Researcher: The target is a bacterial protein containing a cyclic nucleotide-binding domain. The site is mostly helical, with hydrophobic stretches broken by polar side chains.

Target sequence: MIDLLDVPLFRGLDPATARAVAAVFARRTLEPMECLFHQGDQGDSLVVVLDGLLELVQDDSGEDVHLADVGPGRVLGLVSLVDPGPRTATLRALDDAEVAVLDQPTFRKLWDAQGDAAARLHFQLALASIHELRSGHRKLLELLYEPLRDRMPPSDADVAKVQARVYQAGFFR

Starting minibinder, two helices joined by a loop: MKKSKKEIRKEILKSIKIALRLTKEIDRLKEEVERLFKNGEKPNFVKVLKEINKIEKIEFKILKLLYRIRR

Backbone model:
């Protein structure tokens, strides 16, 4: 179990702003194998994992591909809040799980607010998103260089770590 | 698994070239957001997220290659 206020995406927000944003998330529990959304569903919400383990699965050329394990602290679907569209993967619980969901109308109210606090929120979220992208990209480069040195190929665990970073806030709707 | 070591090396080198271009794109995106903040301007967060999404889609293709190589 992780406190919603401790997720990396909210890092850098002042405590009052973070609490106000966190207060508008709706909590939901999932049973094992329950899907929060399916590939192709209209993506219109941000999801934060609070407890349990979930997986992202994608149908790729007729074969189901496990994209990542998703655990507490992970944020999914941030793009869906600003550019709604079809979910690119299915999100399914592997065990009992709890998530926090922010729907698009609620996000829009927060985002359209004006003033210095709103401007700070916009800037901090942009920087946090770019920071996460750079971190995952650095790991991807490391994985690409290992085979060129005639070393052992990347482990399943190493690839899964980069996959999980790629599927943080920006990739999935 | 079914590809030769030479073919695998070619695919990885091609992917590294693409990834290095993405490094420049990520750095450019970071610099633009920082410039806006320094000037007291508001970043277009929708545009930032869309640019991130484009980069991550390319990274996902490269990750698929790495997954197939280690099968």

Modeller: All structures and binding effects here are computed, not measured. Residues we name up to 71 are the binder's, and higher numbers are the target's. Each round is compared with the parent, the best design so far.

Researcher: What do the swaps T23I and K42A do? T23, in the first helix, hydrogen-bonds to H137, and loop residue K42 to H122.

Modeller: The pair is predicted to bind worse. I23 packs against R134, H137 and L141 but cannot form the side-chain hydrogen bond, and A42 has no lasting contact. Either lost bond could be responsible.

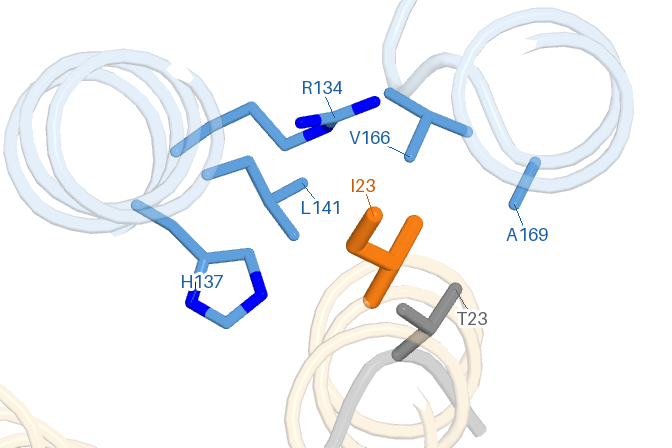
T23I near R134, H137 and L141, with the old side chain gray, the new one orange and target residues blue. Throughout, dashed lines are the polar contacts of just the one model drawn; the text counts only contacts that most of the models share.

Researcher: How about F37L, N53E and E56Q? F37 rests on R120 and F123. In the second helix, N53 grazes F171, while E56 lies against L133, V166, G170 and F171, bonding to the F171 backbone.

Modeller: The calculation favors them, and all three enter the parent. L37 keeps F123, E53 forms a salt bridge with R173, and Q56 hydrogen-bonds to the V166 backbone. A neutral amide may suit those hydrophobic surroundings better than a carboxylate, though no swap is isolated.

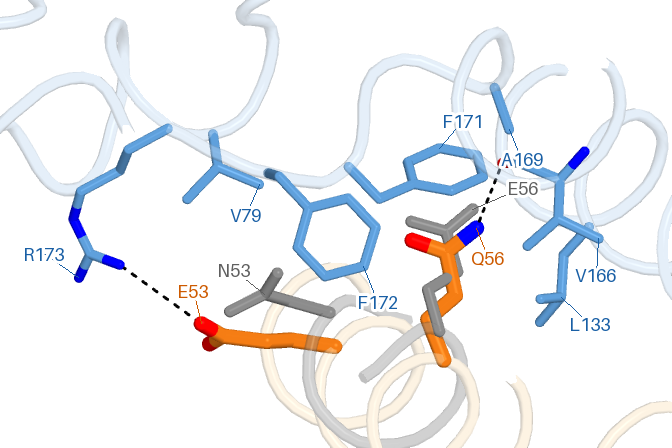
E56Q and N53E with L133, V166, F171, F172 and R173.

Researcher: And E59F? The glutamate hydrogen-bonds to H137 and leans on L140.

Modeller: The predicted effect is strongly negative. F59 reaches G136, H137, L140, V162 and V166, but the hydrogen bond is gone. Extra packing apparently cannot replace a polar partner for the histidine.

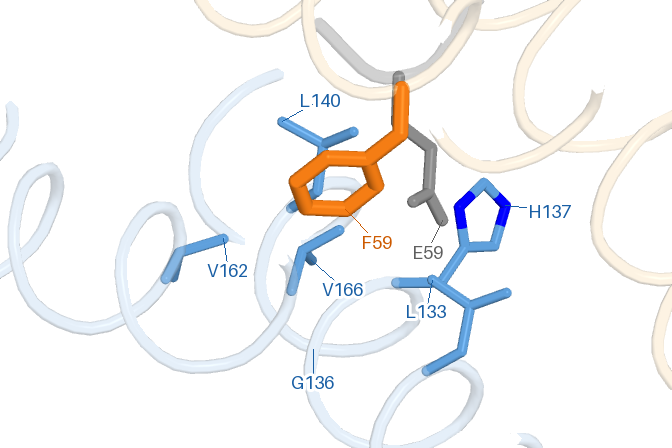
E59F among G136, H137, L140, V162 and V166.

Researcher: I62 sits against L140 and L144. What happens with I62Y?

Modeller: It ranks far worse, and no reliable bound arrangement emerges. With no contacts to interpret, I can only suggest that tyrosine is too bulky beside those leucines.

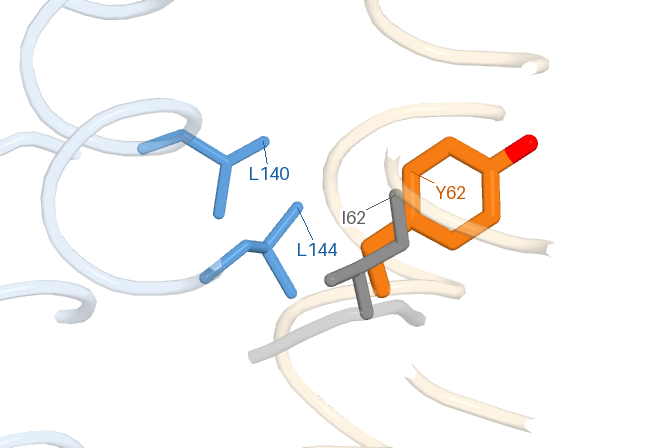
I62Y beside L140 and L144.

Researcher: Take L49Y with F60I. L49 touches L78, V79 and F171, and F60 touches Q163 and Y167.

Modeller: This design is predicted to bind better and becomes the parent. Y49 spans L78, V82, L125 and A126, while I60 meets V166 and Y167. The ring may fill its hydrophobic patch more fully than leucine, but either swap could supply the gain.

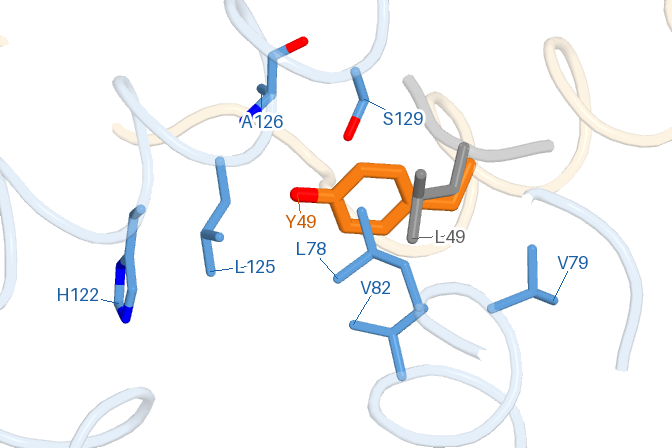
L49Y with L78, V82, L125 and A126.

Researcher: What about I52L and Y67K? I52 contacts I130, L133 and F171. Y67 lies on D156 and V159 and bonds to the A160 backbone.

Modeller: Together they are predicted to be beneficial, so both are kept. L52 has the same partners, while K67 retains V159 and hydrogen-bonds to Q163. Leucine's greater helix preference or the new bond might explain it.

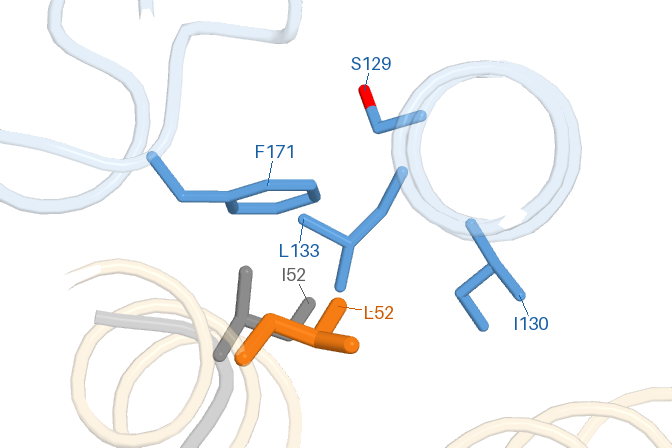
I52L beside I130, L133 and F171.

Researcher: Consider K30Y, Y49H and L52F. K30 lies along I130, close to the like-charged R134. Y49 contacts V82, H122 and A126, and L52 still has its three partners.

Modeller: The calculation strongly disfavors this set. Y30 adds H131, but H49 touches only V79, and F52 loses I130 and F171 while gaining S129. Disrupted packing along the second helix plausibly outweighs any relief of charge repulsion.

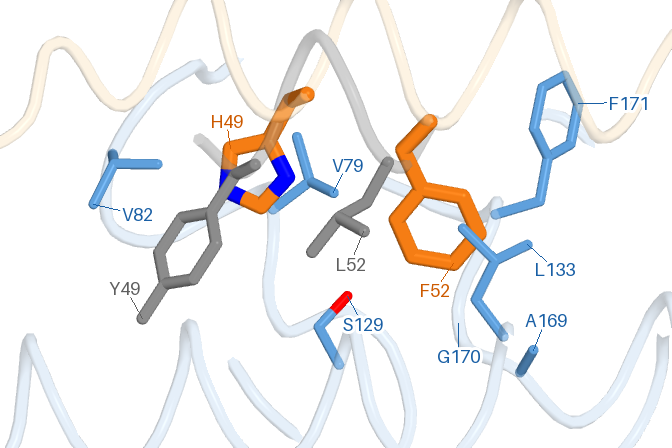
Y49H and L52F with V79, V82, S129 and L133.

Researcher: A19 packs against L141, with a backbone hydrogen bond to H137, and L36 touches F123. How do A19Y and L36R fare?

Modeller: They are predicted to bind much worse, and the complex cannot be placed with confidence. A ring may not fit where alanine sits, or a charge may be unwelcome beside F123.

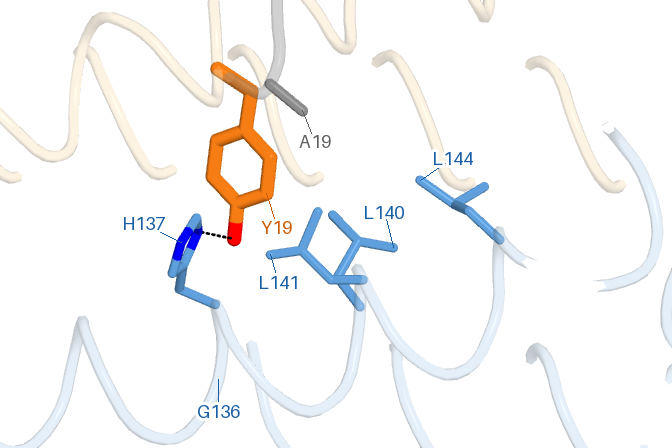
A19Y near H137, L140, L141 and L144.

Researcher: What of I12V, L13V and L29Q? I12 meets P147 and L148, L13 meets L148, and L29 only brushes I130.

Modeller: That combination ranks far below the parent. V12 moves to L144, and neither V13 nor Q29 holds a contact. Binder I16 also loses Y145 and L148, suggesting that this end of the first helix has slipped from its hydrophobic patch.

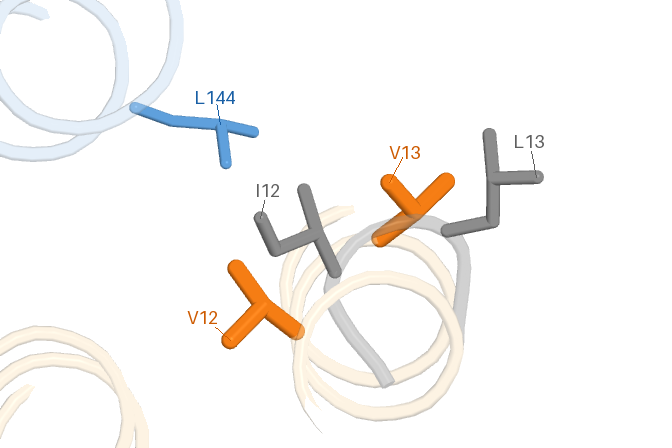
I12V and L13V with L144, the old binder overlaid on the new pose.

Researcher: And F45I, E53Y and E59V? F45 covers H122, F123 and A126. E53 touches V79 and pairs with R173, while E59 bonds to H137 and contacts L140 and V166.

Modeller: These are predicted to be highly deleterious. I45 keeps only H122, Y53 trades the salt bridge for F171 and F172, and V59 loses H137. That echoes E59F, although all three losses may contribute.

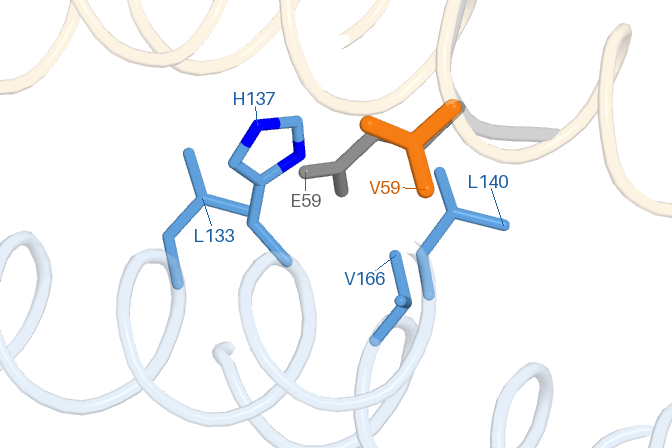
E59V with H137, L140 and V166.

Researcher: What if L22A comes with E59D? Both original residues touch H137, with E59 providing a hydrogen bond.

Modeller: The predicted effect is neutral, and the parent stays. A22 hardly reaches H137, but D59 preserves the hydrogen bond and the contacts with L140 and V166. Alongside the phenylalanine and valine results, this suggests the carboxylate matters more than its exact reach.

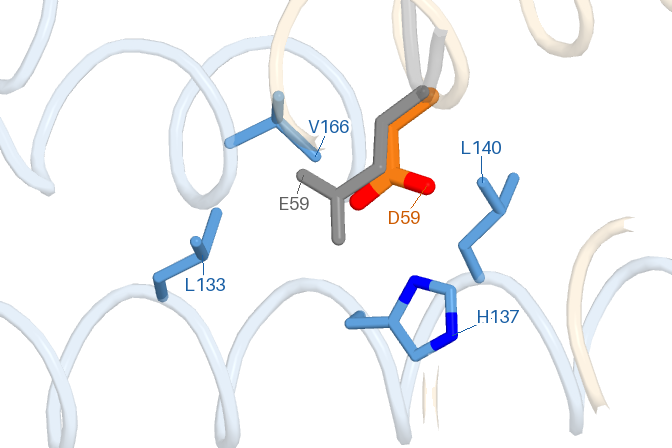
D59, from the E59D swap, with H137, L140 and V166.

Researcher: How about I12V with L36M? I12 rests on P147 and L148, and L36 on F123.

Modeller: They rank about level with the parent and are not adopted. Both new side chains keep the same partners. Valine is evidently tolerated at 12, so the earlier drop probably involved L13V, L29Q or the combination.

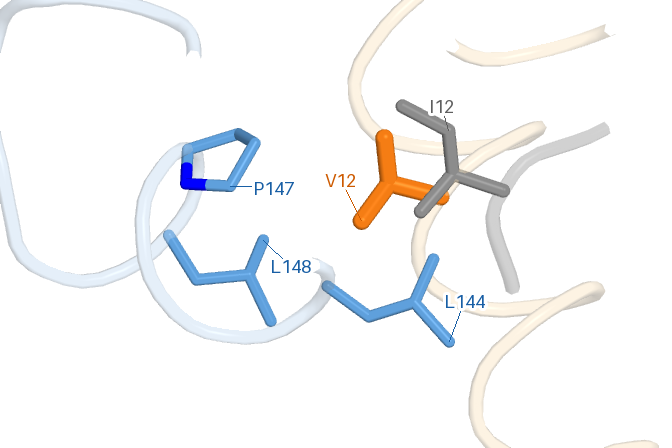
I12V near L144, P147 and L148.

Researcher: E34, in the first helix, makes only glancing contact with L127. What does E34L do?

Modeller: The predicted effect is positive, and L34 joins the parent. It packs against L127, probably offering that leucine a better neighbour than a charged group. Binder K30 also no longer sits close to R134, which may help.

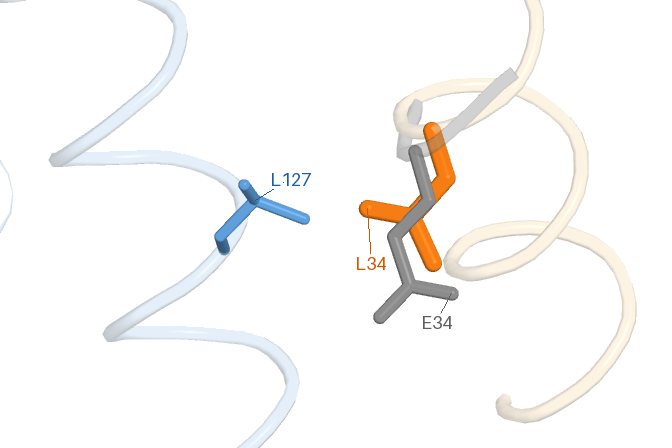
E34L beside L127.

Researcher: Now A19N and Y49T. A19 still meets H137 and L141. Y49 lies against L78, V82, H122 and A126, and here hydrogen-bonds to both the side chain and backbone of H122.

Modeller: Predicted binding is much worse. N19 adds a hydrogen bond to H137 and reaches L144, but T49 touches only L78, V79 and V82. Losing H122 and A126 is a plausible cost, though crowding at 19 is also possible.

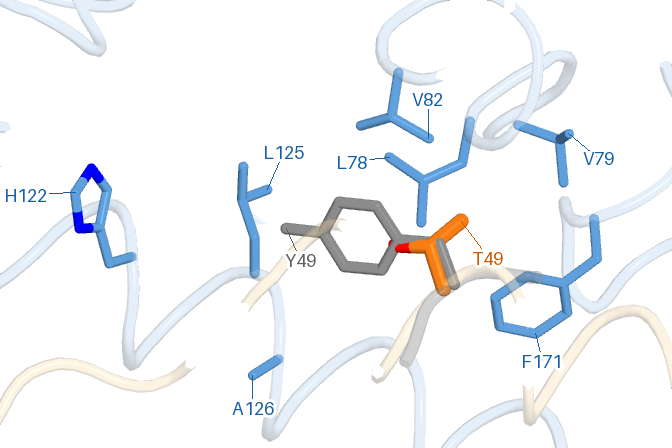
Y49T with L78, V79, V82, H122 and A126.

Researcher: D27 forms a salt bridge with R134. What about D27A?

Modeller: It is disfavored by the calculation. A27 makes no persistent contact, and binder K30 is again near R134. The aspartate likely both holds the arginine and offsets the neighbouring positive charge.

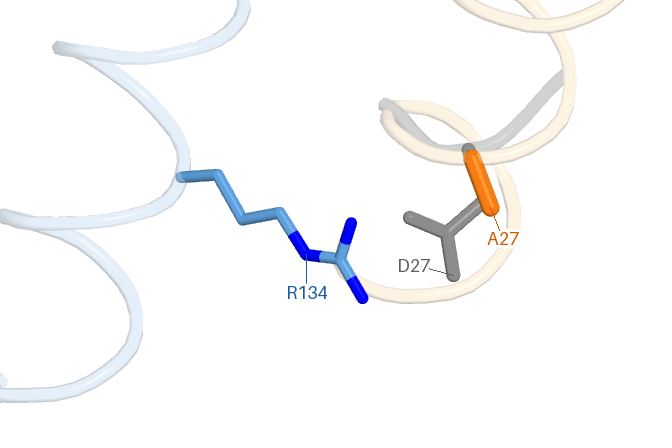
D27A beside R134.

Researcher: And E41W with Y49F? Loop residue E41 just skims F123, while Y49 has its packing and its bonds to H122.

Modeller: The pair ranks worse. W41 merely brushes D116. F49 keeps the packing and adds L125, but has no hydroxyl to bond with H122. That suggests the hydroxyl is useful, though the tryptophan could share the cost.

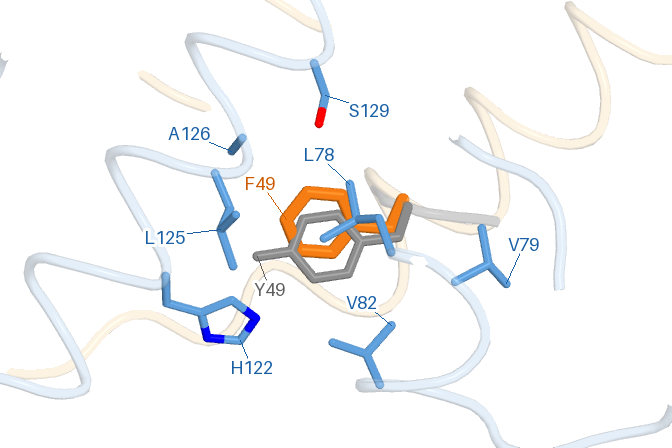
Y49F with L78, V82, H122, L125 and A126.

Researcher: Which design comes out best overall?

Modeller: The one carrying E34L, F37L, L49Y, I52L, N53E, E56Q, F60I and Y67K. It ranks far better than the start, with a confidently predicted interface.

Its sequence is: MKKSKKEIRKEILKSIKIALRLTKEIDRLKEEVLRLLKNGEKPNFVKVYKELEKIQKIEIKILKLLKRIRR

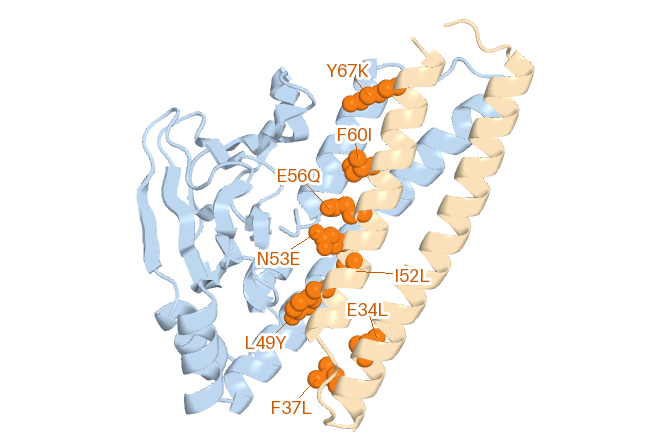
The final complex, with the target pale blue, the binder pale orange and side chains that differ from the start as orange spheres.

Researcher: So what does this target want from a binder?

Modeller: The predictions favor two helices with closely fitted hydrophobic side chains. On the first, positions 12, 13 and 16 cover L148, position 19 stays small against L141, and leucines at 34 and 37 meet L127 and F123. On the second, F45 and Y49 cover the region around H122 and A126, while aliphatic residues at 52, 60, 62 and 63 meet L133, Y167, L144 and L140.

They also favor specific polar partners: acids at 27 for R134, at 53 for R173 and at 59 for H137, with T23 also bonding to H137, Q56 to the V166 backbone and K67 to Q163. The evidence is clearest at 27, 34, 59 and 62, where swaps stand alone.

The predictions argue against trading those polar bonds for hydrophobic contact, or putting tyrosine at 62. Less certainly, they argue against enlarging 19, shortening 13 or replacing the tyrosine at 49.